Substitution by substitution: a minibinder for an SH3b domain-containing protein

The target is an SH3b domain-containing protein from Alphaproteobacteria, and the sequence here may be just one of its domains.

Target sequence: MATSASAGPTGAETGLPLPRFVSLSSDKVNVRAGPGTRYPIKWVFVRQGWPVEVIEEYELWRQIRDIEGAIGWVHRNLVSNRRTLIITDDVRAVYEEPDESSPVVLLAEPGVVGKLDECDGRWCEIEIAGLSGWLLASHFYGVYANEKIR

Starting minibinder, 91 residues: NKPYQEVVEEDGEKVVRVKLYAKKSKSGSNVDDLIVKLFDEMQKEYGKEADKLGPKYMNKILAAGLTDETAPEFIAKLKEEFKADVIKALQ

Computed backbone of the complex, before any changes:
């Protein structure tokens, strides 16, 4: 009898890691008290591309946790494995190279959303407002400590 | 009407800032409900073949800019296209 040996917890429906970052596919995503349309809506996300963590999976539903720690259930088609980010705390610089001495491409205020392309564990290549550059992983929500993304 | 964020120039630097700080609402979305119903029905009937084509049809929905008023007819027509696509893929 063969058993699958996977490192760390994985989602029962997808086999993907739990927790994991995903993003909202739509600019209107109902977040429910449970995994089904029979459960009341707790709130609605209104920003397409907003990053959240999937923390549990049940059939066609995903339990998510947002940047504020709020938890609820969304349908799997309303999240995407495309990675995104939210700038946190302060105005952050995005650099031409993964080096703080390199020229700044743009400054981004807290709350700004961007696309996450690659990460080497300390720096991530990202895209904000159609401009690509490098951002310290500690300056945004959407990536785990020391996470590598290719 | 305004985008969530915008680019401005300050002292020779590009600065991206938040314009609308609306990330959550209490009002439920009929569009979301119709999307959920579509994909649940397609997955139930066609399984993995519907899952493979899911991203294509989700992209069509997003491009349409649906409202509560326009979504029912659009999604009904899209479902027929989706079904035809799945059936063709199974042949």
């Amino acid at each position: 009898m063969a058993t699958s040996a996977s490192a760390g917890p994985t989602g029962a429906e997808t086999g993907l890691p739990l927790p994991r970052f995903v993003s909202l596919s739509s600019d209107k995503v109902n977040v429910r008290a449970g995994p089904g349309t029979r459960y009341p809506i707790k709130w609605v996300f209104v920003r397409q591309g907003w990053p959240v963590e999937v923390i549990e999976e049940y059939e066609l539903w995903r339990q998510i946790r947002d940047i504020e720690g709020a938890i609820g259930w969304v349908h799997r088609n309303l999240v995407s494995n495309r990675r995104t980010l939210i700038i946190t705390d302060d105005v952050r610089a995005v650099y031409e190279e993964p080096d703080e001495s390199s020229p700044v491409v743009l400054l981004a205020e807290p709350g700004v959303v961007g696309k996450l392309d690659e990460c080497d564990g300390r720096w991530c290549e990202i895209e904000i407002a159609g401009l690509s550059g490098w951002l310290l992983a500690s300056h945004f929500y959407g990536v785990y400590a020391n996470e590598k993304i290719r | 009407n305004k985008p969530y964020q915008e680019v401005v120039e300050e002292d020779g630097e590009k600065v991206v800032r938040v314009k609308l700080y609306a990330k959550k609402s209490k009002s439920g979305s009929n569009v979301d409900d119709l999307i959920v119903k579509l994909f649940d029905e397609m997955q139930k009937e066609y399984g993995k073949e519907a899952d493979k084509l899911g991203p294509k049809y989700m992209n069509k929905i997003l491009a349409a800019g649906l409202t509560d008023e326009t979504a029912p007819e659009f999604i009904a027509k899209l479902k027929e296209e989706f079904k035809a696509d799945v059936i063709k893929a199974l042949q």

The starting site has two main parts. The target's stretch from L106 to V113 pairs with a binder strand, K14 to V18, while the binder's first helix lies against target residues including N30, W61, H75 and L78. All structures and outcomes here are a structural model's predictions, plausible but never measured. Each design is built on, and compared with, the best so far, which we call the incumbent.

Design 1. Problem: What do you predict V16W with S27F does to target engagement? Solution: Probably much weaker engagement. In the incumbent, strand residue V16 nestles against the target's L106, V112 and I128 and pairs its backbone with L107 and E109, while the binder's loop residue S27 only grazes target V44. The variant cannot be placed reliably. Tryptophan may be too bulky for the strand pairing, though neither substitution is tested alone.

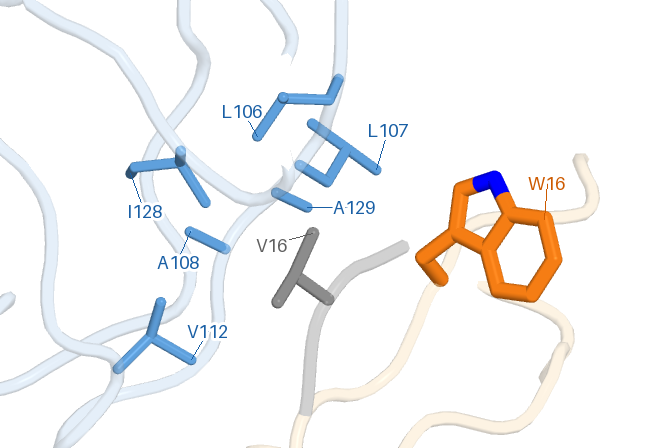
V16W laid onto the earlier pose near target L106, V112 and I128, with the old side chain gray, the new one orange and target residues blue. Dashes in these pictures mark polar contacts in a single prediction; the description keeps to bonds found in a majority of the models.

Design 2. Problem: Is the interaction likely to be reinforced by V15I and S25L? Solution: No, it is likely left as is, and the incumbent stays. Both are strand positions. Isoleucine rests on the target's L107 as valine does, and leucine, like serine, only brushes target W43, so the extra hydrocarbon seems to add little.

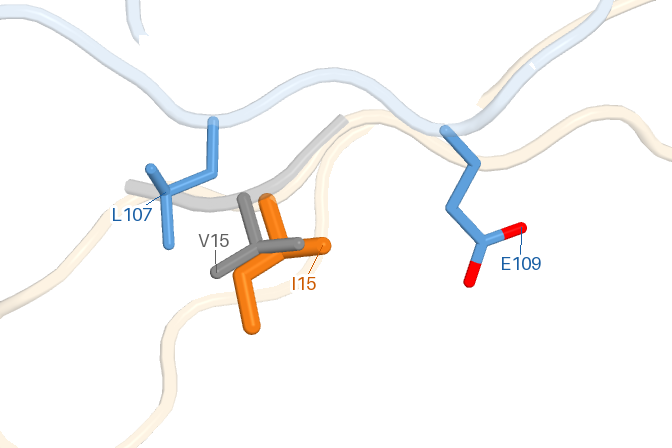
V15I beside target L107 and E109.

Design 3. Problem: How does Y4F change affinity for the target? Solution: It probably leaves it unchanged, and is not kept. Without its hydroxyl, this loop residue loses a hydrogen bond to the backbone of target G111, but the ring still lies on target R47 and now meets V46. The hydroxyl looks dispensable.

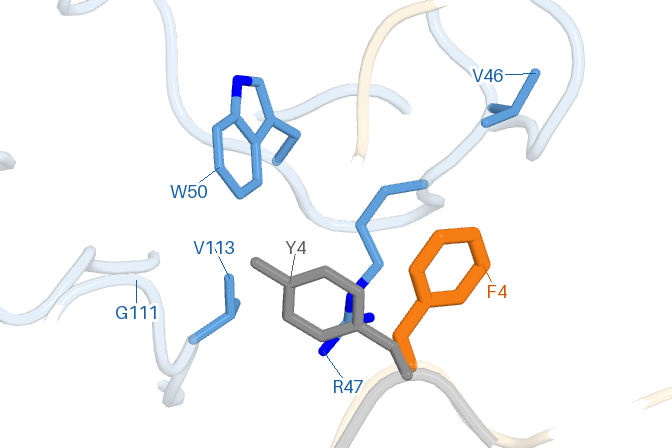
Y4F with target V46, R47 and G111.

Design 4. Problem: If we swap in V18Y, does the binder hold on any differently? Solution: Not really; the predicted hold is about the same, so valine stays. Either side chain covers the target's G111 and V112, suggesting that this strand position has room for a ring but no need of one.

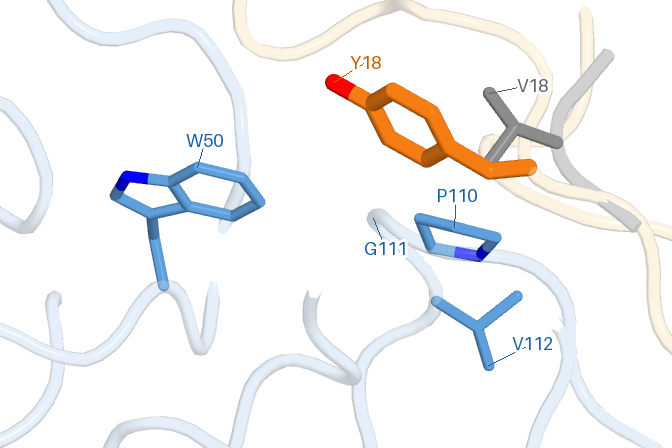
V18Y near target G111 and V112.

Design 5. Problem: Should we expect D32F and D40M to boost binding? Solution: No, expect a decline. In the incumbent's first helix, D32 hydrogen-bonds to target N30 and D40 to target H75. Hydrophobic replacements are poorly suited to those bonds, which may explain the result, but the variant has no dependable pose and the two effects cannot be separated.

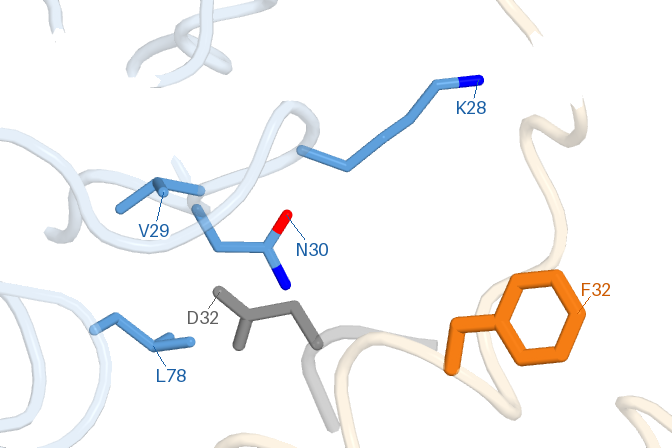
D32F laid onto the earlier pose near target V29, N30 and L78.

Design 6. Problem: What is the consequence of K23H and K24Y for target engagement? Solution: Probably weaker engagement. On the binder's third strand, Y24 gains contact with the target's W43 and F45 and a hydrogen bond to its D66. Position 23, however, gives up a salt bridge to target E68. Histidine is shorter than lysine and mostly uncharged, so that loss may outweigh the gains.

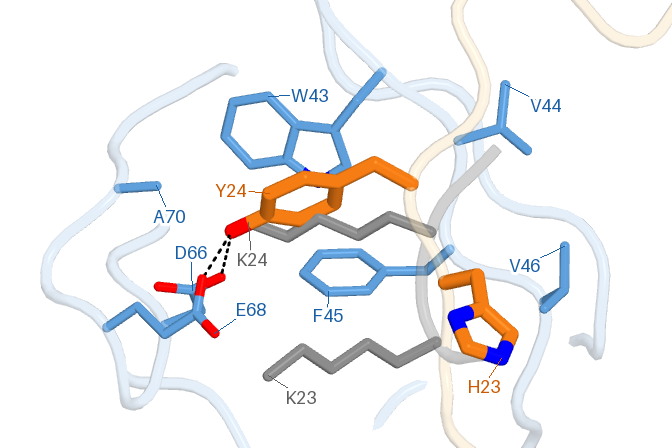
K23H and K24Y with target W43, F45, D66 and E68.

Design 7. Problem: Are K23Q and N59R likely to reinforce the interaction? Solution: No, they likely leave it as is, and neither is kept. Q23 also lacks the salt bridge to target E68, but a backbone hydrogen bond to target V46 may compensate. Position 59, in the second helix, makes no lasting contact either way.

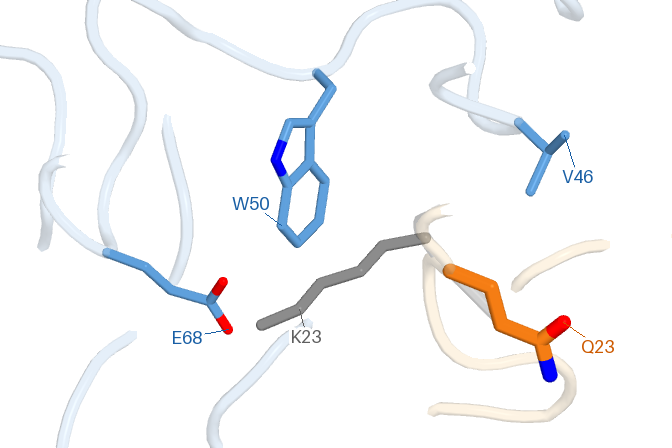
K23Q near target V46 and E68.

Design 8. Problem: How does K26S change affinity? Solution: It probably raises it, and this design becomes the incumbent. The loop lysine has no stable partner, whereas serine lightly touches the target's I41 and V44. Binder D32 also gains a salt bridge to target R32. A small, uncharged residue may let the loop come closer, though such light contacts explain little.

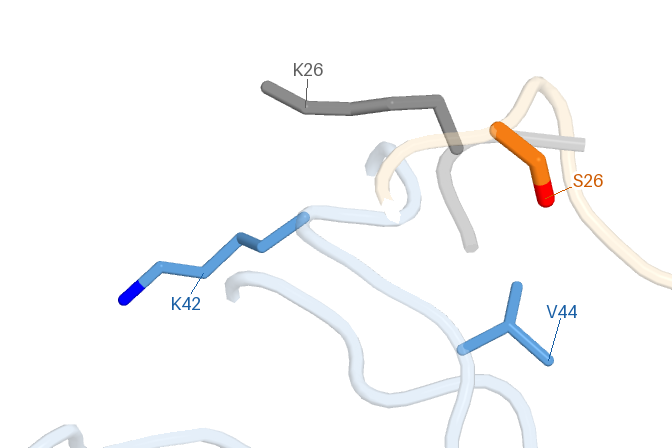
K26S beside target K42 and V44.

Design 9. Problem: If we swap Y4F into this incumbent, does it hold on any differently? Solution: Not really; the modelled hold is much as before, so tyrosine stays. The ring remains on target R47, and losing the contacts with target W50 and G111 has little apparent cost.

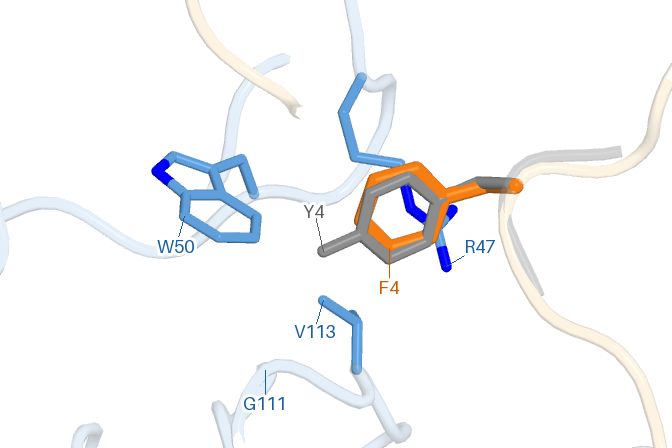
Y4F with target R47, W50 and G111.

Design 10. Problem: Should we expect S29W and D32V to boost binding? Solution: No, a decline is likely. The binder shifts, and loop position 29 loses the target's K28 and N30 without finding new partners. Position 32 trades its polar bonds to target N30 and R32 for contact with P40. New helix contacts with target Y39, P40 and K42 apparently fail to repay the losses.

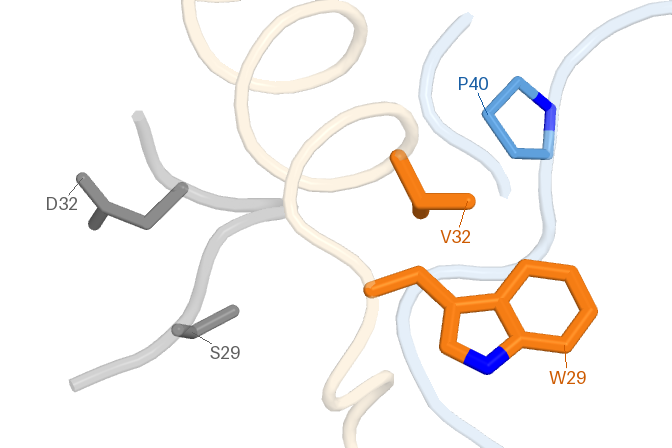
S29W and D32V with target P40, the old binder laid onto the new pose.

Design 11. Problem: What do you predict for engagement with S29A alone? Solution: Probably much weaker engagement. Alanine keeps the backbone hydrogen bond to target N30 but no longer leans on target K28. Serine's hydroxyl may help shape the loop, although the contacts do not account for so large a drop.

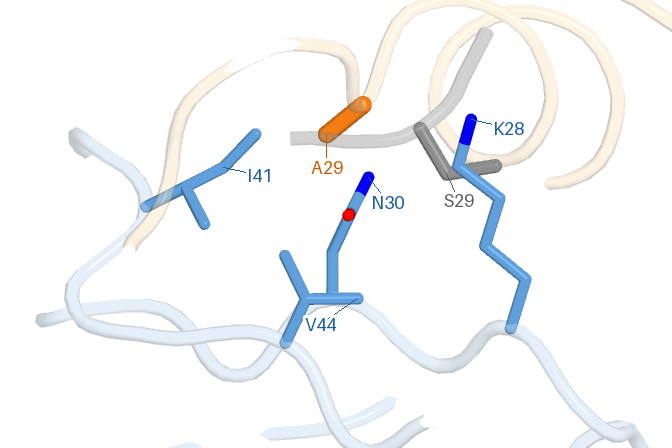
S29A near target K28 and N30.

Design 12. Problem: Is the interaction likely to be reinforced by R17A? Solution: No, it is likely unaffected, and arginine stays. This strand position still touches target E109 but loses the salt bridge to it. That charge pair seems to contribute little, as is common when water competes for both partners.

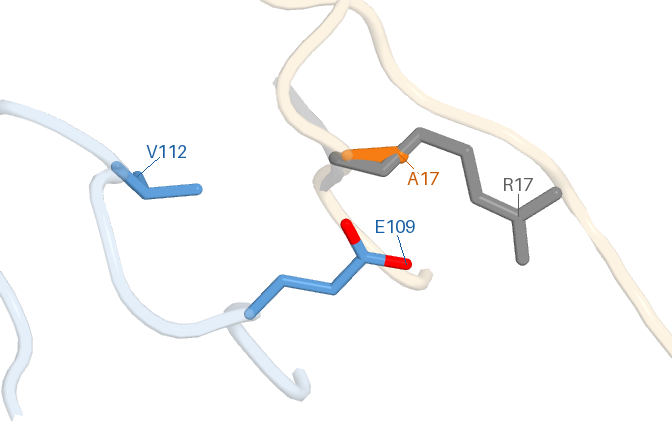
R17A beside target E109 and V112.

Design 13. Problem: How do K24V and D32S change affinity? Solution: They probably raise it, and both are carried forward. Valine, which favors strands, keeps lysine's backbone pairing with target V44 and its contact with V46. S32 gives up the bonds to target N30 and R32 and only skims P40. The pose shifts, and binder S26 now hydrogen-bonds to the backbone of target I41 and K42. Longer strand pairing may be the benefit, but neither substitution can claim it alone.

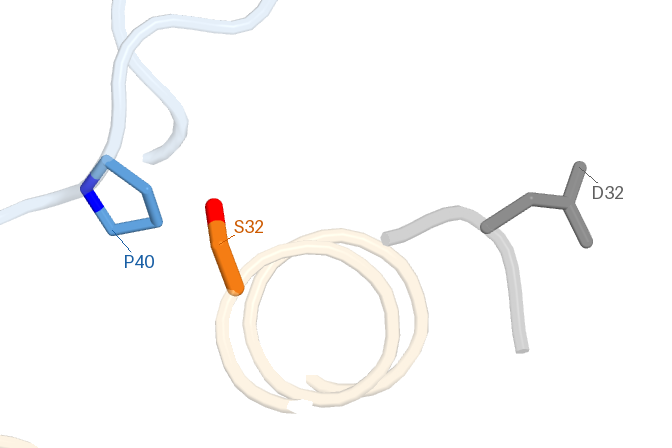
D32S near target P40, the old binder laid onto the new pose.

Design 14. Problem: If we swap in K2D, does the binder hold on any differently? Solution: Not really; the expected hold is similar, and the incumbent stands. The pose moves and some contacts are exchanged elsewhere, but this loop position has no consistent target partner with either charge.

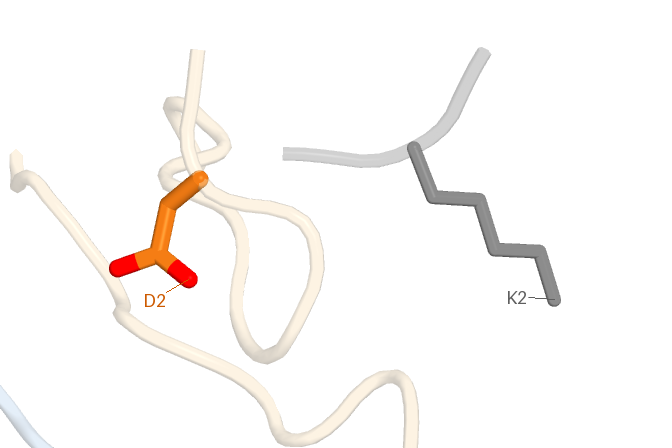
K2D, the old binder laid onto the new pose, with no target residue near enough to draw.

Design 15. Problem: Should we expect Y4F with D51I to boost binding? Solution: Yes, a boost is likely, and this becomes the incumbent. F4 keeps the target's R47 and W50 while losing the bond to G111. In the second helix, D51 touches only target W73, whereas I51 also reaches Y58. A hydrophobic side chain should suit those rings better than a charge. Since Y4F alone makes little difference in earlier backgrounds, D51I is the likelier cause, though it is never tested by itself.

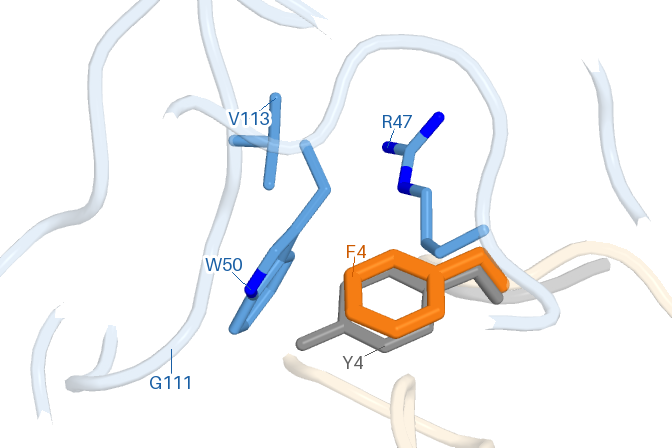
Y4F beside target R47, W50 and G111.

Design 16. Problem: What is the consequence of F39M and N59W for engagement? Solution: Probably weaker engagement, so both are dropped. In the first helix, M39 still meets target Y39 but offers no aromatic ring. In the second, N59 hydrogen-bonds to target R38, which tryptophan hardly contacts. Either change could be responsible.

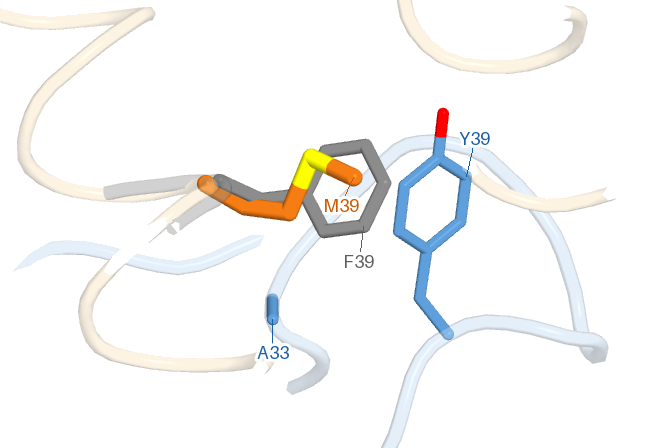
F39M near target A33 and Y39.

The best overall is design 15, carrying Y4F, K24V, K26S, D32S and D51I. It is predicted to bind far better than the start, and its interface is modelled with confidence.

Final sequence: NKPFQEVVEEDGEKVVRVKLYAKVSSSGSNVSDLIVKLFDEMQKEYGKEAIKLGPKYMNKILAAGLTDETAPEFIAKLKEEFKADVIKALQ

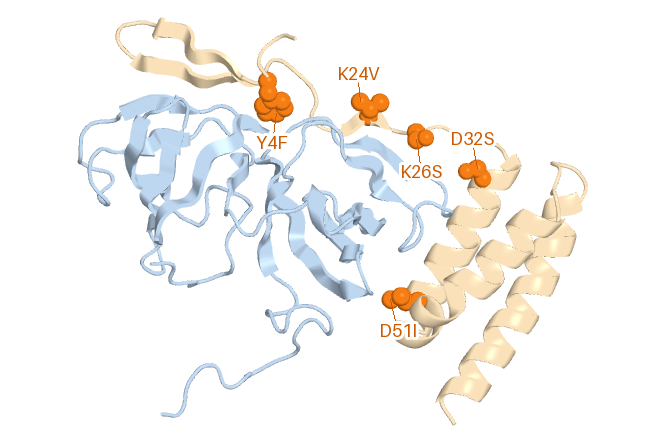
The final complex, with the target pale blue, the binder pale orange and side chains that differ from the start as orange spheres.

What does this target want? The predictions favor backbone pairing along two stretches: binder K14 and V16 with target L107 and E109, and binder A22, V24 and S26 with target V46, V44 and K42. The favored design has compact valines at 16 and 24, a small serine at 26, and lysine at 23 facing the target's acidic D66 and E68. Either phenylalanine or tyrosine serves at binder position 4, against target R47.

On the binder's helices, the predictions favor hydrophobic side chains against target rings: I35 and V36 on P40, F39 on Y39, and I51 on Y58 and W73. Polar D40 and N59 meet the target's K42 and R38. Keep the binder's S29, at least on the evidence of the earlier pose, and be wary of tryptophan at 16, 29 or 59 and of hydrophobic residues at 32. Each of those appears only in paired substitutions, but always with weaker predicted binding.